Target, a glyoxalase/fosfomycin resistance/dioxygenase domain-containing protein: MQADVFHLAYPIKDKEDTRLFYRDILGCSVGREAKNWIDFNFFGHQLSFHIRPDAFTGPSVTNDVDGKKVPVRHFGAVLDWQDWHVLRDRLVEFNIEFVIKPYIRFKGETGEQATMFFLDPSGNALEFKSFKDRSQIFAP

Starting design, a 64-residue minibinder: QVDLAFLLKKDYEDDDELIKAIYKLYRMAKENAGNDPETQRRIRRTHKRLMRRLRRRQRRRRRQ

Predicted structure:
Amino acid sequence: MQADVFHLAYPIKDKEDTRLFYRDILGCSVGREAKNWIDFNFFGHQLSFHIRPDAFTGPSVTNDVDGKKVPVRHFGAVLDWQDWHVLRDRLVEFNIEFVIKPYIRFKGETGEQATMFFLDPSGNALEFKSFKDRSQIFAP
Amino acid sequence: QVDLAFLLKKDYEDDDELIKAIYKLYRMAKENAGNDPETQRRIRRTHKRLMRRLRRRQRRRRRQ
């Protein structure tokens, strides 16, 4: 059995700041919405946001990754190589704050991959990856 | 220090330039968290006004 569309839900602090970020900066179309929630087509997947500022009042739980504290909870997508670089350039153009600045791991080797890690307006963490050789996405 | 009056008066060539200004205001609000309420209120008001301008531009483009 294989799912066609992935679904995820996260809290947000403000709907209009979120709409600006996901629709107007990231290019995600808006799905359904109501007073207290909004859905996006997040790179072909369903991302549902509920307005819950109270979810952000506690300390962040993080891991150490490449010398940076990275939120344990994060989401994103694996993009093709060209789309990843297009997104990277747009994020840099908009001066988005990165947790992990865009870089290439294992450059010139098997498993060469691009990654970047940043926060949305509520502080939710996003990670976008790409593999130079897409057969490596699930490789052991 | 960013001049809020300048951001409100600027003629933005395209939606991306306006969005950049709006996102800059979002970052200013974060940097001034815990500062005096007057400064925070001015930033939020300016942000709301630019957001309204963006929505009007987007609606006009859809009608054409």

The site on the target comprised a hydrophobic patch (Leu20, Phe21, Ile25, Phe94, Ile96 and Pro121) and charged residues including Glu16, Asp17, Asp24, Arg90 and Glu93. The binder's second helix lay across the patch, while its third ran along the target's helical stretch from Glu16 to Asp24. All structures and binding outcomes were computed, not measured. At each step, a script made a change to the working design, meaning the best design so far.

The first step made p.Met51Phe in the binder's third helix, where methionine rested against target Glu16 and Leu20. Predicted affinity turned out about the same, and the change was not kept. Phenylalanine met the same residues, suggesting that its ring offered little beyond what methionine already supplied.

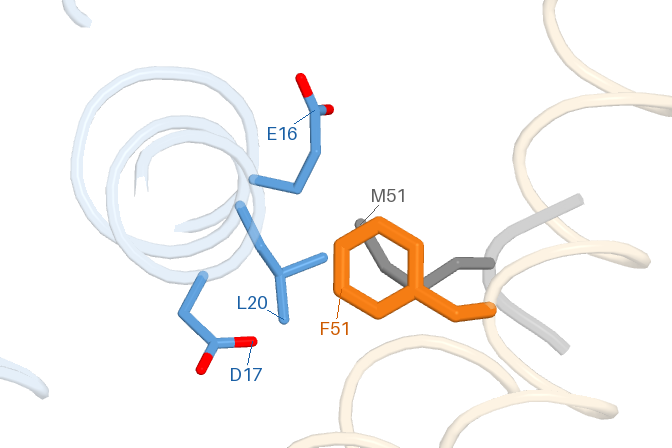
The p.Met51Phe change, with the old side chain in gray, the new one in orange, and target Glu16, Asp17 and Leu20 in blue. The close-ups each come from a single predicted structure, whose polar contacts are dashed; some don't hold up in repeat predictions, and the text doesn't count them.

In the same helix, p.Leu54Pro replaced a leucine that only grazed target Leu20 and Asp24. The model estimated that this greatly diminished binding. No reliable bound arrangement emerged, probably because proline, which lacks a backbone amide hydrogen, disrupted the helix.

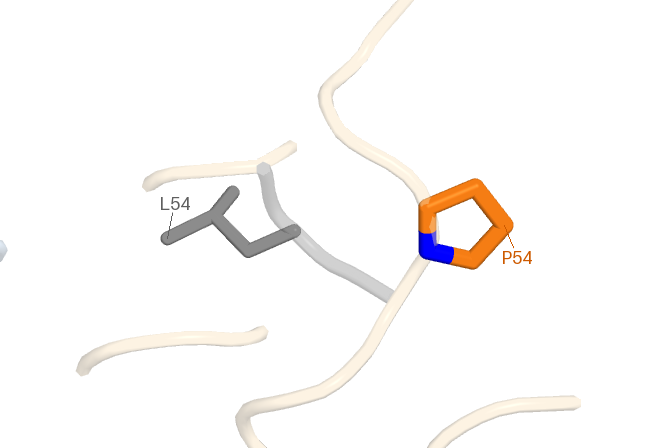
Close-up of p.Leu54Pro in the binder.

Next, p.Gln1Ser altered the binder's N-terminal loop residue, which had no persistent contact with the target. Next to the working design, this variant was predicted to bind far worse. Its placement on the target became uncertain, a result the contacts did not explain.

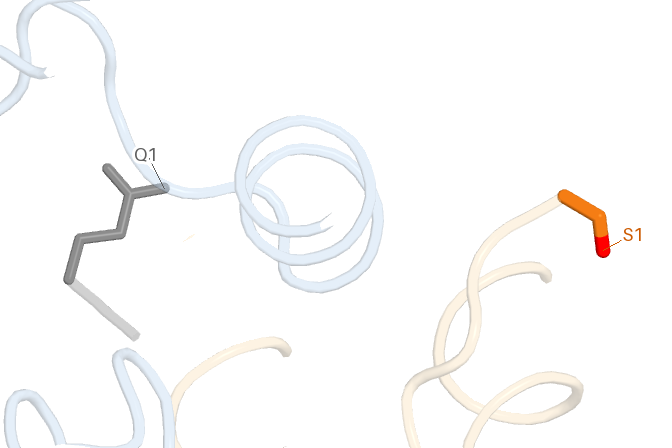
Close-up of p.Gln1Ser in the binder.

The change p.Tyr26Phe removed the hydroxyl from a second-helix tyrosine that lay against target Pro121 and hydrogen-bonded to its backbone. Computed affinity came out far lower, and the complex could not be modelled with confidence. Since phenylalanine retained the ring, the hydroxyl's hydrogen bond was the likely loss.

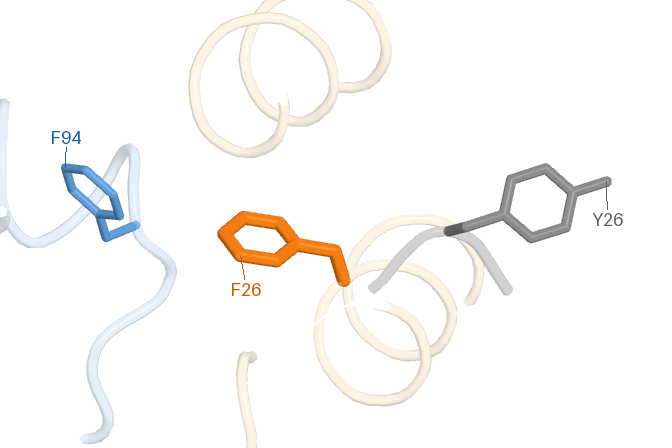
The p.Tyr26Phe change and target Phe94, with the old binder superimposed on the new pose.

Also in the second helix, p.Asp16Trp replaced an aspartate that formed a salt bridge with target Arg90 and touched target Phe94. The model estimated a large drop in binding and gave no dependable pose. Tryptophan could not maintain the charge pair, and its bulk may have been hard to accommodate.

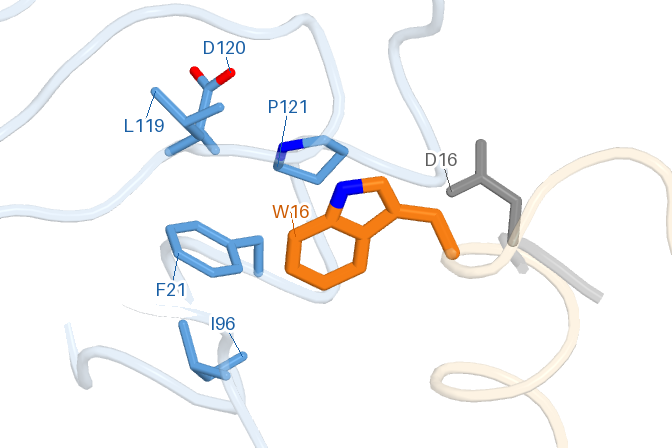
The p.Asp16Trp change and target Phe21, Ile96, Leu119, Asp120 and Pro121, with the old binder superimposed on the new pose.

The following step, p.Lys20Ile, exchanged a lysine that lay against target Glu93 and Phe94 and formed a salt bridge with the former. Compared with the working design, the variant was expected to bind far worse. Isoleucine kept only the contact with target Phe94, implying that hydrophobic packing could not substitute for the charge pair.

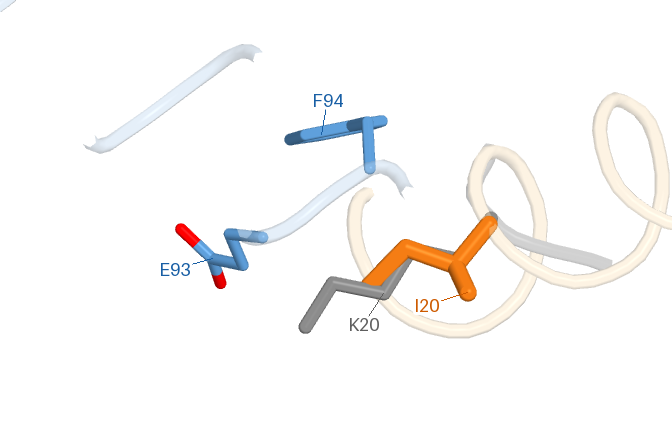
The p.Lys20Ile change with target Glu93 and Phe94.

With p.Leu54Gly, the leucine that brushed target Leu20 and Asp24 lost its side chain. Modelled affinity turned out lower, and glycine made no lasting contact. Glycine favors helices poorly but is usually less disruptive than proline, so reduced helix stability would fit both results at this position.

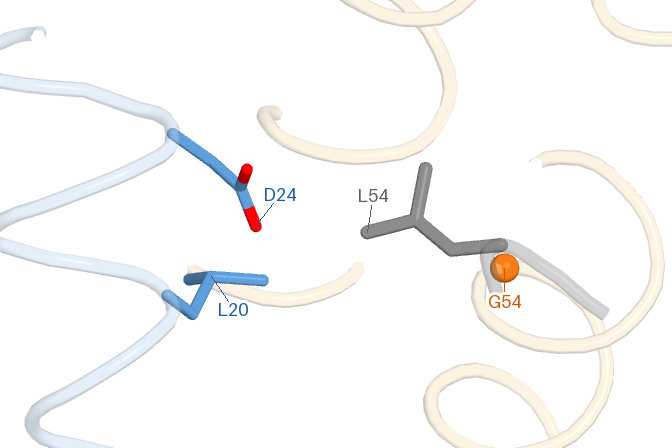
The p.Leu54Gly change with target Leu20 and Asp24.

The change p.Ile19Leu reshaped a second-helix side chain nestled among target Leu20, Asp24, Ile25 and Phe94. By the model's estimate, binding fell sharply. Leucine no longer reached target Ile25, although it kept the other contacts. Because the two side chains are isomers, the patch appeared sensitive to branching as well as hydrophobicity.

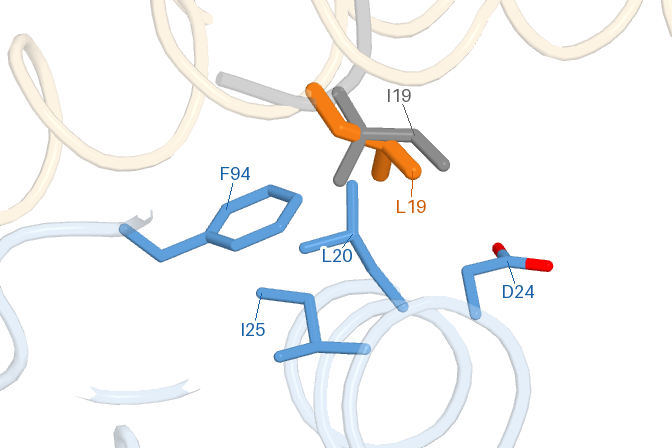
The p.Ile19Leu change with target Leu20, Asp24, Ile25 and Phe94.

Further along that helix, p.Arg27Ala removed an arginine that hydrogen-bonded to the backbone of target Asn95. Relative to the working design, predicted binding was worse. Alanine only skimmed that residue, and binder Tyr26 lost both its hydrogen bond and its packing with target Pro121. New packing of binder Tyr23 against target Leu20, and of binder Arg55 against target Glu16, apparently did not compensate.

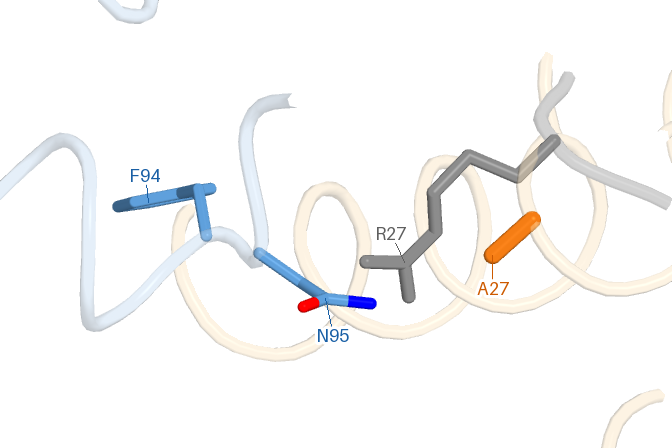
The p.Arg27Ala change with target Phe94 and Asn95.

Then p.Arg27Ser put a small polar residue in place of the same arginine, the partner of the target's Asn95 backbone. Computed affinity proved lower. Serine held no consistent contact, and binder Tyr26 again lost its packing against target Pro121, suggesting that a short side chain here left the neighboring tyrosine less well seated.

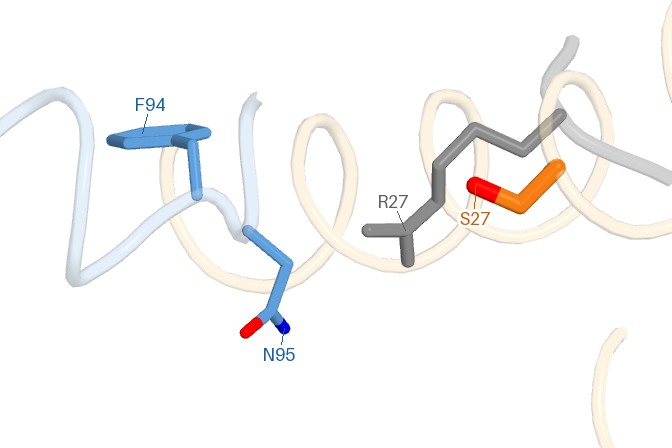
The p.Arg27Ser change with target Phe94 and Asn95.

The change p.Tyr23Met replaced a second-helix ring that sat against target Phe21, Ile25 and Ile96. The model estimated much weaker binding and could not place the binder reliably. A flexible, slender methionine probably covered this hydrophobic surface less well than the aromatic ring.

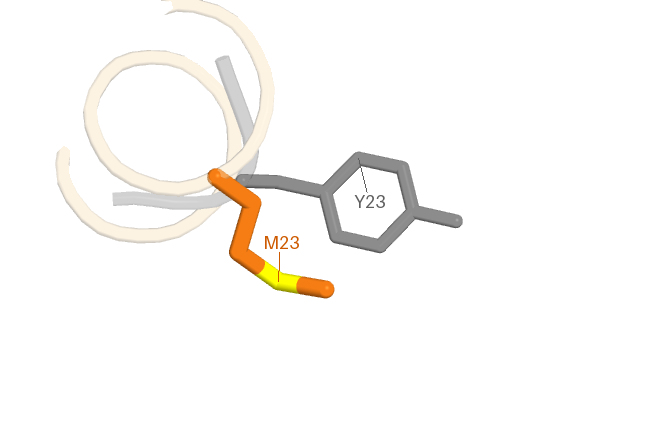
Close-up of p.Tyr23Met in the binder.

Next, p.Ile19Ala shortened the residue lodged against target Leu20, Asp24, Ile25 and Phe94. Beside the working design, the variant was predicted to bind far worse. No convincing complex was obtained, plausibly because a methyl group left the space over the patch unfilled.

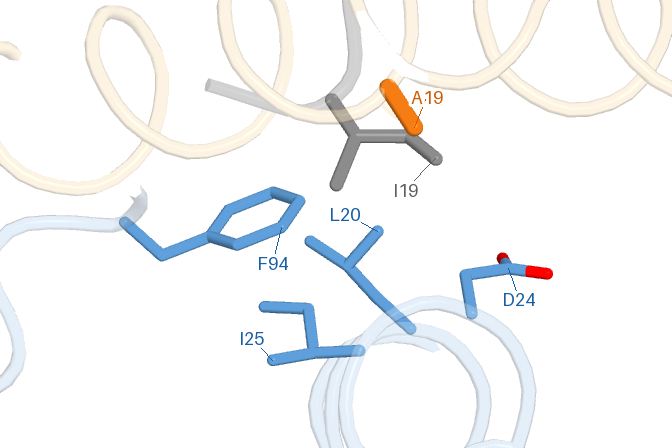
The p.Ile19Ala change with target Leu20, Asp24, Ile25 and Phe94.

The change p.Lys20Asp reversed the charge of the lysine that paired with target Glu93 and touched target Phe94. Predicted affinity turned out lower. Aspartate kept the phenylalanine contact but lost the glutamate, while binder Arg27 gained a salt bridge with target Glu97. That new pair may explain why the penalty was milder than with isoleucine.

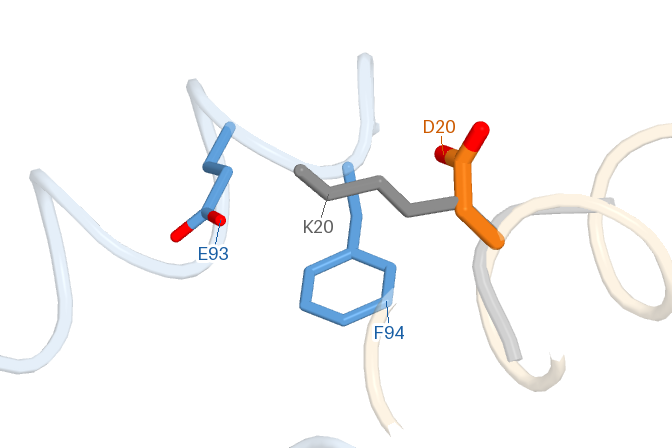
The p.Lys20Asp change with target Glu93 and Phe94.

With p.Arg27Leu, a hydrophobic residue replaced the arginine bonded to the target's Asn95 backbone. The model estimated essentially unchanged binding, and the working design retained arginine. Leucine made only glancing contact with target Asn95, but binder Tyr26 kept its contacts. Binder Arg55 gained a salt bridge with target Asp24 while nearing target Arg19 and Arg23. Together, the variants at binder position 27 suggested that side-chain size mattered more than the hydrogen bond.

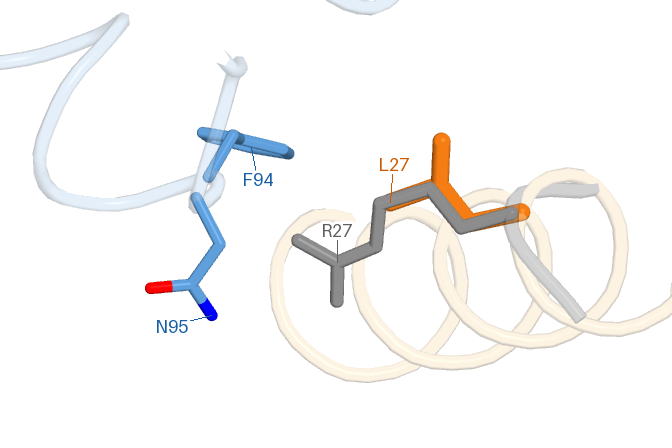
The p.Arg27Leu change with target Phe94 and Asn95.

The change p.Glu31Ala removed a second-helix charge that had no regular partner on the target. Next to the working design, the variant was predicted to bind better, and it became the new working design. Alanine likewise made no sustained contact, and binder Arg55 drew near the like charges of target Arg19 and Arg23. The contacts did not explain the gain, though alanine's strong helix preference may have contributed.

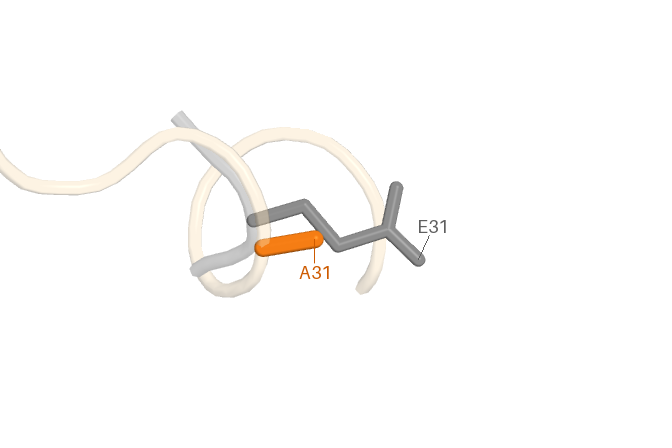
Close-up of p.Glu31Ala in the binder.

On this background, p.Ile19Glu introduced a charge where isoleucine met target Leu20, Asp24, Ile25 and Phe94. Modelled affinity came out far lower, with no trustworthy bound pose. Burying a carboxylate among hydrophobic residues, beside the target's acidic Asp24, was probably costly.

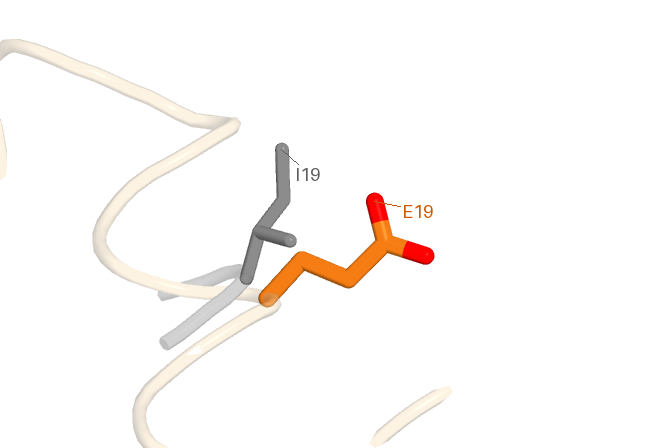
Close-up of p.Ile19Glu in the binder.

In the third helix, p.His47Lys replaced a histidine in faint contact with target Asp17. The model estimated that this boosted binding, and the change was carried forward. Lysine formed a salt bridge with that aspartate, and binder Arg27 gained packing against target Glu97. The longer, more reliably positive side chain probably turned a marginal contact into a useful charge pair.

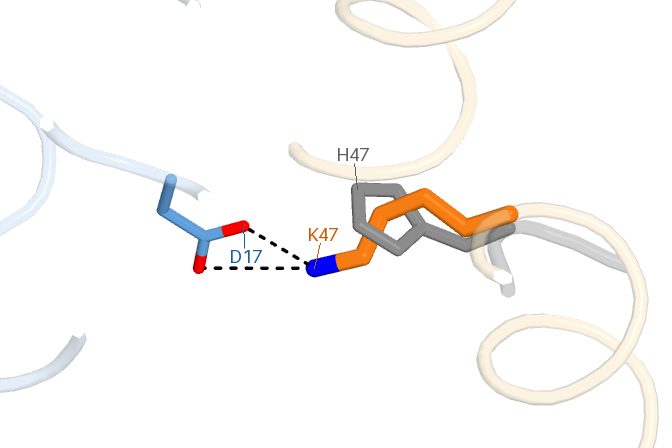
The p.His47Lys change with target Asp17.

The best design overall carried p.Glu31Ala + p.His47Lys, had a confidently modelled interface, and was predicted to bind far better than the start. Its model also showed salt bridges from binder Arg27 and Lys30 to target Glu97.

Final design: QVDLAFLLKKDYEDDDELIKAIYKLYRMAKANAGNDPETQRRIRRTKKRLMRRLRRRQRRRRRQ

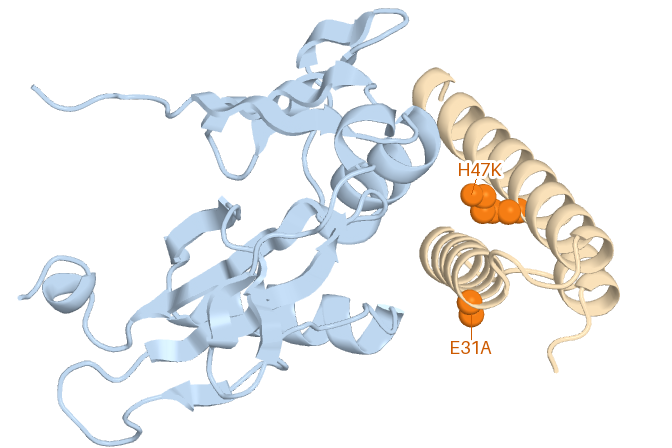
The whole final complex, with the target in pale blue, the binder in pale orange, and the side chains of p.Glu31Ala + p.His47Lys as orange spheres.

The predictions favored an interface carried by the binder's second helix: a β-branched isoleucine at position 19 and an aromatic ring at 23 over the hydrophobic patch, and a tyrosine at 26 to hydrogen-bond with the target's Pro121 backbone. Around this core they favored complementary charges, pairing binder Asp16, Lys20 and Lys47 with target Arg90, Glu93 and Asp17, respectively. Binder position 27 suited a sizeable side chain such as arginine or leucine, 51 accepted methionine or phenylalanine, and 31 fared better with alanine than glutamate. The predictions disfavored shrinking, rebranching or charging binder Ile19, removing the ring at 23 or the hydroxyl at 26, breaking the salt bridges at 16 and 20, placing a small residue at 27, and putting proline or glycine into the third helix at 54.